# Substitutions in a minibinder against a hemerythrin family protein

The target is a hemerythrin family protein from a Gammaproteobacteria bacterium.

Target sequence: MGDNSDTGDTTLISWDETDNLNVGEMDSQHQRLFALVNNLHQAMASPHGIDAVSRALEELVDFTRIHFATEEALMTRYAYPDYAKHREEHQVLLQDVGQLLQRFHDGDVLISFAIELDLEAWALRHIEVSDKPLATFLNTKGVF

Starting binder sequence: SEEMEEKEKEVIRELKKLMKIVERRLKRSGGKVRRIKSIKELKESNPDLYEPFEKLVDFAADNDIWGEPEVYSLMYKVFRLLVELAARQ

The predicted pose of the binder on its target:
């Protein structure tokens, strides 16, 4: 039971300073994204009803779009060489999530749980594989 | 309706039973912790627990009670426990 004093409803992507990519706007938005994933966990675990889950999910998806737009603007502004590949990853995820959201609204319960698994896994991979090289590139341009 | 209330109580009861079984097995689990990336991995790790869970979810969906607050949150809690159990295998 050597648990810390954090509450045990727990599945959670934790953000700390070692996860930062050293670009302030990207880092703050990644922190917000992880907070929204945690809010989705709380909504699903609490008996507040599926409207609360739907709102948490919509908020997460909406912010993901904003975050991707921010990265694409940075890539365009500084002429990032891998822009097309990085943008394509954004487009594929948003398309996949849109299809999954439709199935959630159609009453496919396990899809709502699976959306969280997919987003969590995808976010960690995307940050490591795609966002880290972008942040490194931006640092060479004096962006922090 | 009274019929839906009866089905709701039944599925809550069964979800709570399953949750306790998963919790007990989780307490006995040790080993490395790895990330579970898909429903398929979840099914394969503990099919004897996943199959009853899936049937309860199907029952809730078929009877239009999946959106009831306690039913939904219990299904989610059991789901997350199954993910944690699979991660230790």

None of these binders has been made or assayed, so every structure and binding effect here is a prediction.

1. Q: Assume the binder's valine 57 goes to alanine and arginine 80 to tyrosine. Is binding predicted to drop? A: Yes, steeply. In the parent sequence, Val57 in helix 3 touches target Val109 and Leu110, while Arg80 in helix 4 forms a salt bridge with target Glu116. The mutant, which has no reliable bound position, gives up both nonpolar bulk at 57 and charge at 80, and either loss could be responsible.

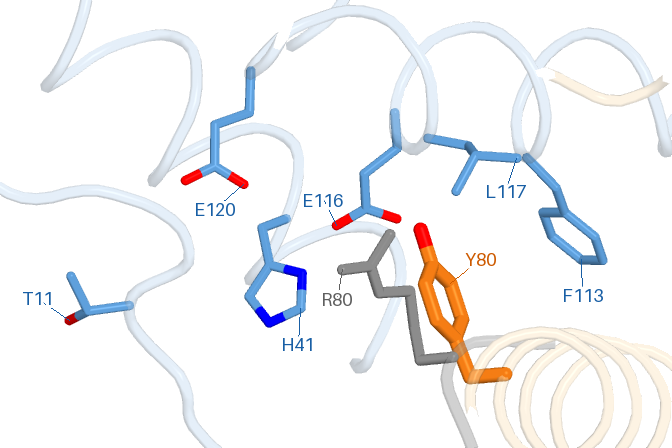
Arginine 80 to tyrosine, with the old side chain gray, the new one orange, and target residues including Glu116 and Glu120 blue. In every panel, a dashed line is a polar contact in that particular model; some don't hold up in repeat predictions, and the text doesn't count them.

2. Q: Would changing phenylalanine 79 to valine disrupt binding? A: Yes, predicted binding is badly disrupted. This helix 4 ring rests against target Phe113 and Leu117. Valine is probably too short to fill that space, and the mutant finds no convincing placement.

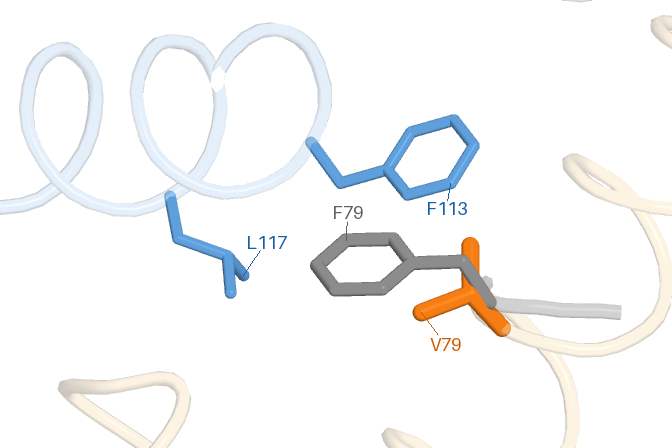
Phenylalanine 79 to valine, beside target Phe113 and Leu117.

3. Q: Does changing phenylalanine 79 to glutamate compromise recognition of the target? A: Yes, modelled recognition suffers severely. Again no dependable complex emerges, plausibly because a negative charge is costly to bury against the target's oily Phe113 and Leu117.

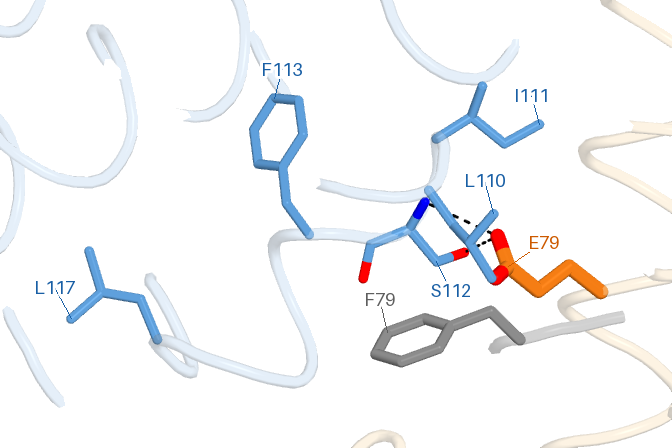
Phenylalanine 79 to glutamate, near target Leu110, Phe113 and Leu117.

4. Q: Suppose phenylalanine 53 goes to tyrosine. Is binding predicted to fall? A: No, it is predicted to rise sharply. Either ring in helix 3 meets target Leu110, and binder Ile39 now reaches that leucine too. Tyrosine keeps the aromatic surface, but no new hydrogen bond to the target appears, so the contacts explain little of the gain. This mutant becomes the parent sequence.

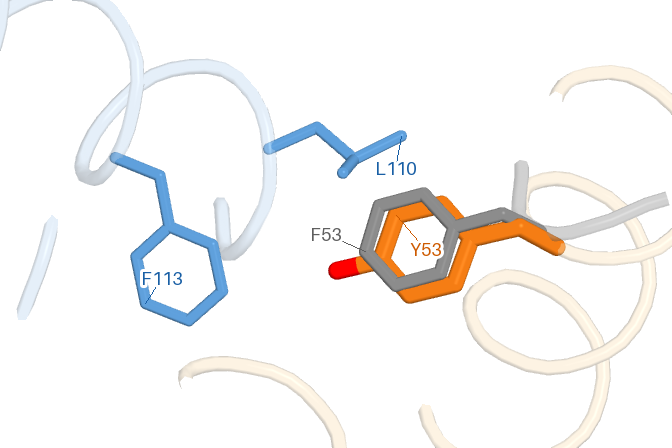
Phenylalanine 53 to tyrosine, with target Leu110 and Phe113.

5. Q: Would changing isoleucine 36 to methionine and tyrosine 72 to valine disrupt binding? A: Yes, computed binding is much weaker. Tyr72 in helix 4 spans target Met44, Ile50, Val53, Phe104 and Phe113, whereas valine reaches only Ile50. Binder loop residue 36 stops grazing target Leu117. Binder Ile39 also loses target Leu110, and binder Val57 and Met75 lose target Val109, suggesting that the paired substitutions loosen the wider interface.

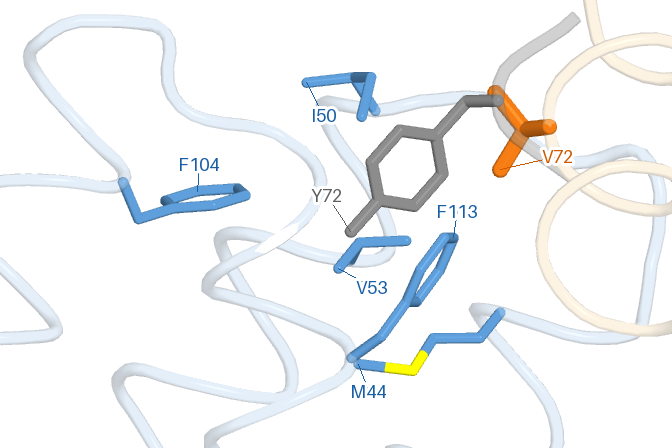
Tyrosine 72 to valine, among target Met44, Ile50, Val53, Phe104 and Phe113.

6. Q: Does changing tyrosine 76 to lysine compromise recognition? A: Yes, predicted recognition is heavily compromised. From helix 4, Tyr76 hydrogen bonds to target His41 and Glu116 while lying against Met44, Ala45 and Phe113. A flexible lysine presumably cannot replace both ring and hydroxyl, and how the mutant would dock is uncertain.

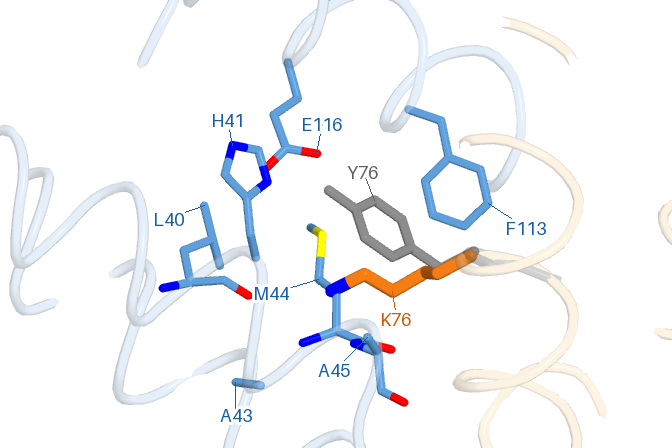
Tyrosine 76 to lysine, overlaid on the parent's pose near target His41, Met44, Phe113 and Glu116.

7. Q: Assume lysine 32 goes to arginine and tyrosine 72 to leucine. Is binding predicted to drop? A: No, it is predicted to rise. Binder loop residue 32 makes no lasting contact in either form, and Leu72 keeps only target Ile50 and Phe104. Binder Arg88 gains a salt bridge to target Asp6, while binder Ile39 loses target Leu110. Leucine may supply nonpolar reach that valine lacks, though neither substitution is tested alone. Both join the parent sequence.

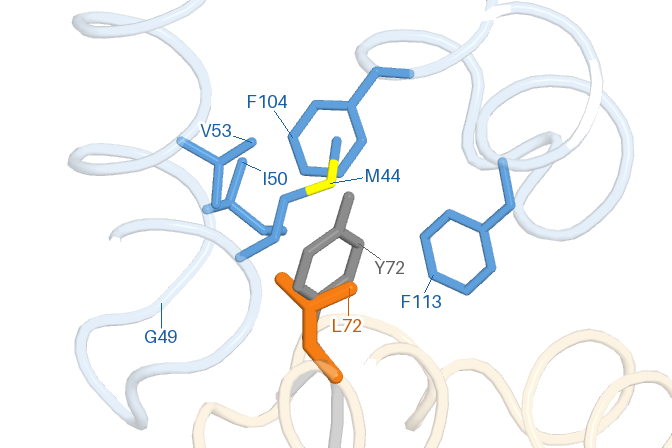
Tyrosine 72 to leucine, with target residues including Ile50 and Phe104.

8. Q: Would changing arginine 35 to isoleucine and tryptophan 66 to leucine disrupt binding? A: Yes, a large loss is predicted. Both sit in binder loops. Residue 35 still touches target Ala121, but residue 66 trades a broad footprint on target Ile50, Phe104, Gly107 and Val109 for just Val109 and Leu110. Binder Ile39, Tyr53 and Val57 shed contacts, although Leu72 and Arg80 gain some. Losing the large indole ring is a plausible cause.

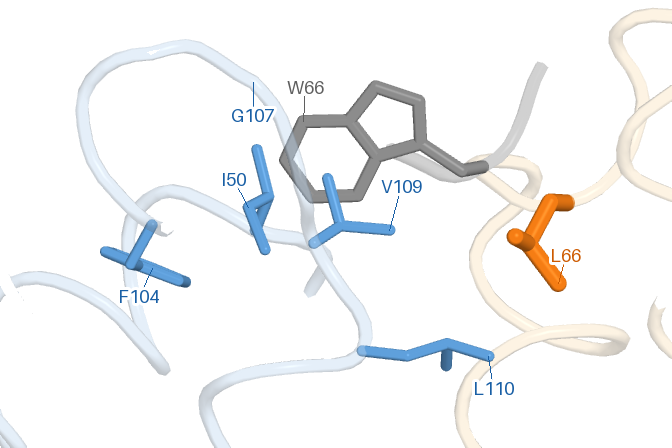
Tryptophan 66 to leucine, beside target Ile50, Phe104, Gly107, Val109 and Leu110.

9. Q: Does changing isoleucine 36 to arginine compromise recognition? A: No, modelled recognition is essentially unaffected. Where isoleucine only brushes target Leu117, arginine leans on it and pairs with Glu120. Binder Arg80 gains a salt bridge to target Glu116, but binder Arg35 and Arg88 let go of target Ala121 and Asp6, respectively. These changes may cancel, and the parent sequence stays.

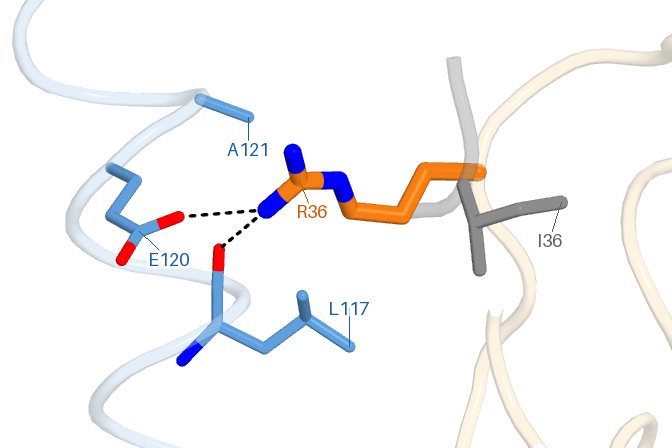
Isoleucine 36 to arginine, near target Leu117, Glu120 and Ala121.

10. Q: Suppose methionine 75 goes to valine and tyrosine 76 to histidine. Is binding predicted to weaken? A: Yes, greatly. In helix 4 of the parent, Met75 touches target Val109 and Tyr76 hydrogen bonds to target His41 and Glu116. The mutant has no trustworthy binding arrangement. Both replacements may be too short, but their effects cannot be separated.

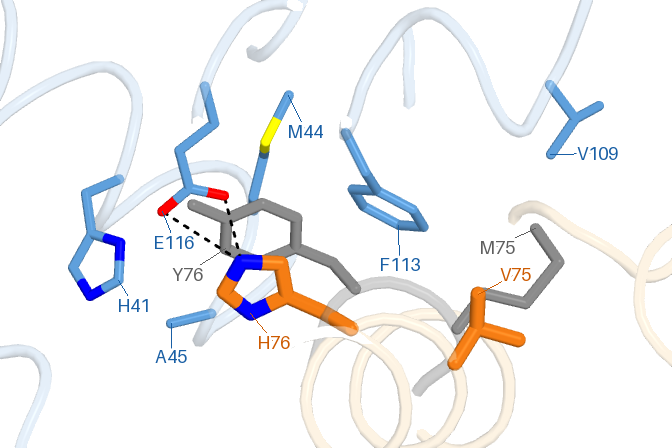
Methionine 75 to valine and tyrosine 76 to histidine, with target His41, Val109, Phe113 and Glu116.

11. Q: Would changing proline 69 to threonine disrupt binding? A: Yes, predicted binding falls sharply. Either residue in helix 4 contacts Pro47 and Gly49 in a target loop. Binder Arg88 loses its bridge to target Asp6, but mutant 9 tolerates that. The contacts leave the drop unexplained; perhaps proline's rigidity shapes the local backbone.

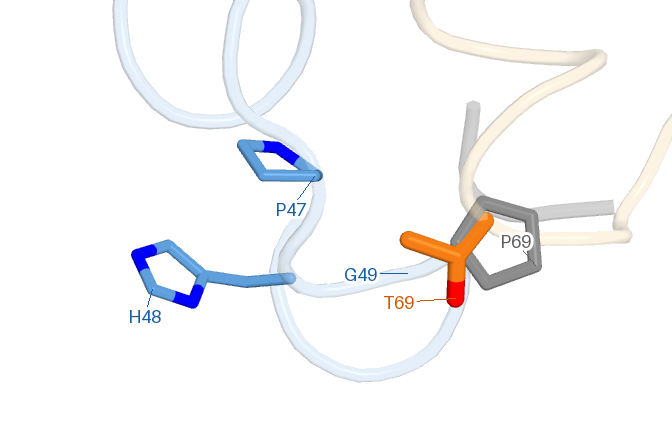
Proline 69 to threonine, against target Pro47, His48 and Gly49.

12. Q: Does changing proline 69 to leucine and arginine 88 to leucine compromise recognition? A: Yes, computed recognition is far poorer. Binder Leu69 keeps target Pro47 but loses Gly49, and residue 88, further along helix 4, leaves target Asp6. Binder Leu72 newly touches target Phe113. Given mutant 11, removing proline is the likelier problem.

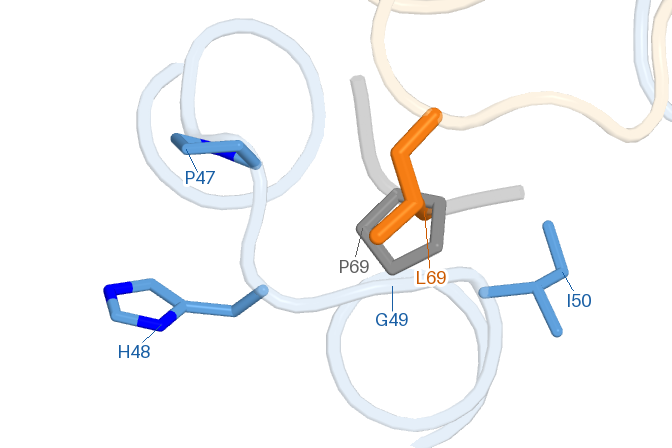
Proline 69 to leucine, beside target Pro47, His48, Gly49 and Ile50.

13. Q: Assume phenylalanine 79 goes to isoleucine. Is binding predicted to drop? A: Yes, by a wide margin. Isoleucine still meets target Phe113, so no lost partner accounts for it. Since valine and glutamate also fare poorly, this site seems to need a large, flat ring, and hydrophobicity alone looks insufficient.

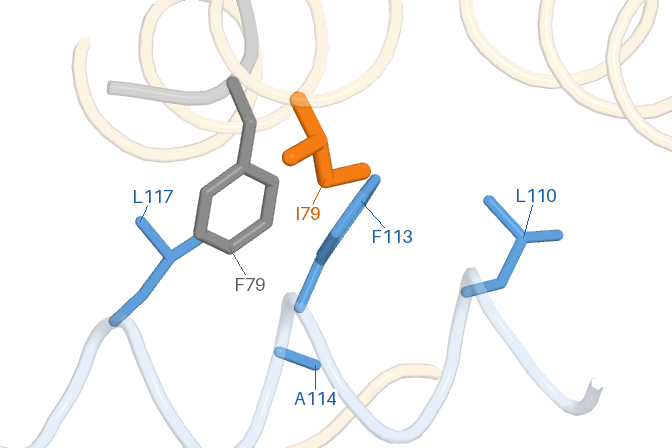
Phenylalanine 79 to isoleucine, among target Leu110, Phe113, Ala114 and Leu117.

14. Q: Would changing leucine 81 to isoleucine disrupt binding? A: No, predicted binding looks undisturbed. This helix 4 position loses touch with target Thr7, and binder Arg88 parts from target Asp6. Contacts near the target's amino terminus therefore appear dispensable. The parent sequence is retained.

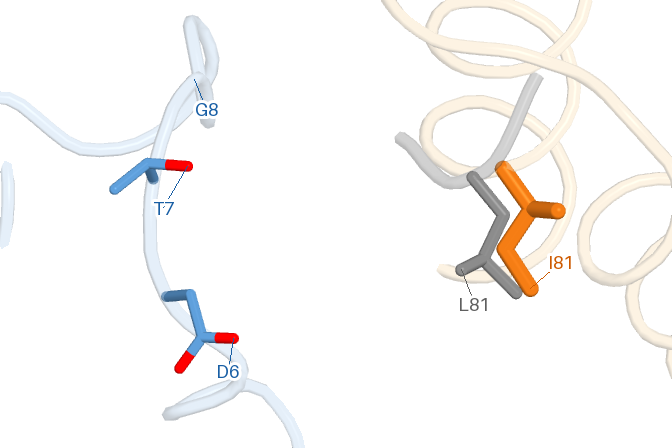
Leucine 81 to isoleucine, near target Asp6, Thr7 and Gly8.

15. Q: Does changing isoleucine 36 to methionine and leucine 72 to phenylalanine compromise recognition? A: No, it is predicted to stay about level. Binder Phe72 adds target Met44, Val53 and Phe113 to leucine's contacts, while binder Met36 and Arg88 lose target Leu117 and Asp6, respectively. Neither substitution is kept. Because Met36 is tolerated here, Val72 becomes the stronger suspect in mutant 5.

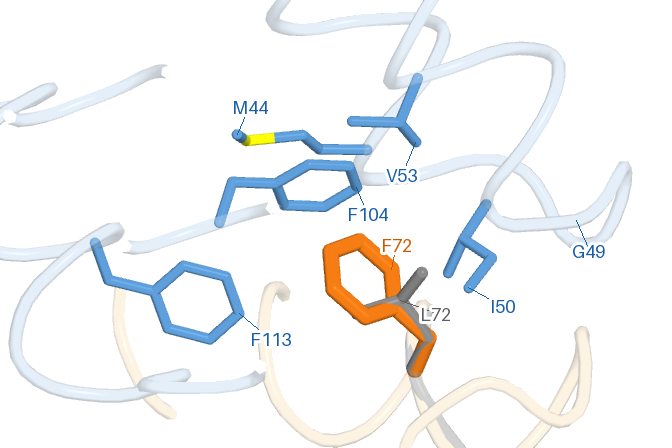
Leucine 72 to phenylalanine, among target Met44, Ile50, Val53, Phe104 and Phe113.

16. Q: Suppose arginine 35 goes to valine. Is binding predicted to fall? A: No, it is predicted to hold roughly steady. The binder loop releases target Ala121, and binder Arg88 again loses target Asp6. Arg35 seems expendable, which points toward the tryptophan substitution as the trouble in mutant 8. The parent sequence is unchanged.

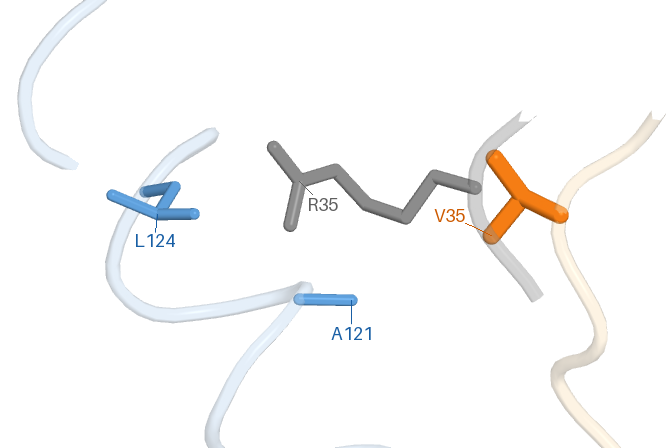
Arginine 35 to valine, with target Ala121 and Leu124.

17. Q: Would changing methionine 19 to lysine and isoleucine 39 to leucine disrupt binding? A: No, it enhances predicted binding. Residue 19 in helix 1 has no stable target contact before or after. In helix 2, Leu39 keeps target Ala114 and adds Leu110, which binder Phe79 now also reaches, while binder Arg88 loses its salt bridge. Better burial of Leu110 may explain the gain, although Lys19 could contribute. Both substitutions are kept.

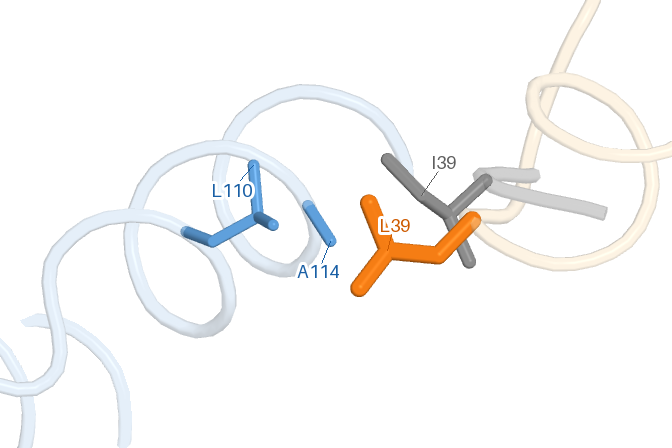
Isoleucine 39 to leucine, beside target Leu110 and Ala114.

Mutant 17 is the best design overall, with far better predicted binding than the start. It carries methionine 19 to lysine, lysine 32 to arginine, isoleucine 39 to leucine, phenylalanine 53 to tyrosine and tyrosine 72 to leucine.

Final binder sequence: SEEMEEKEKEVIRELKKLKKIVERRLKRSGGRVRRIKSLKELKESNPDLYEPYEKLVDFAADNDIWGEPEVLSLMYKVFRLLVELAARQ

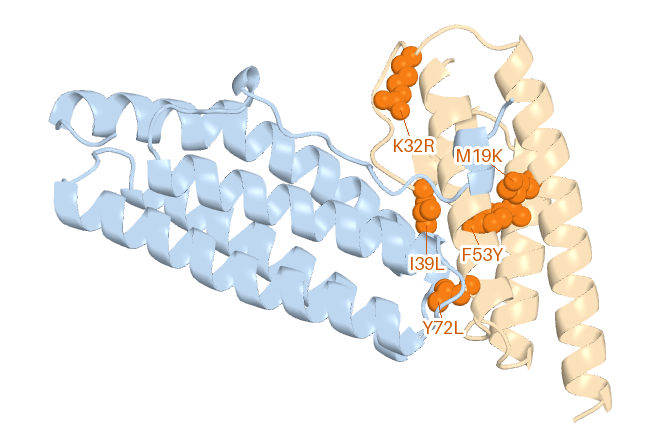
The final complex, with the target pale blue, the binder pale orange and side chains that differ from the start as orange spheres.

The predictions favor a binder that covers the target's nonpolar surface around Ile50, Phe104, Val109, Leu110 and Phe113. On the binder's helix 4, they prefer proline at 69, a phenylalanine ring at 79, and tyrosine at 76 for its ring and its hydrogen bonds to target His41 and Glu116. Binder position 72 accepts leucine or phenylalanine. Tyrosine is strongly favored at 53, and paired substitutions more tentatively support leucine at 39, valine at 57, tryptophan at 66 and methionine at 75.

The same predictions argue against smaller or charged side chains at binder positions 76 and 79, against replacing Pro69, and probably against valine at 72. Extra salt bridges at the edge of the interface show no clear computed benefit, so they are a poor reason to disturb its nonpolar core.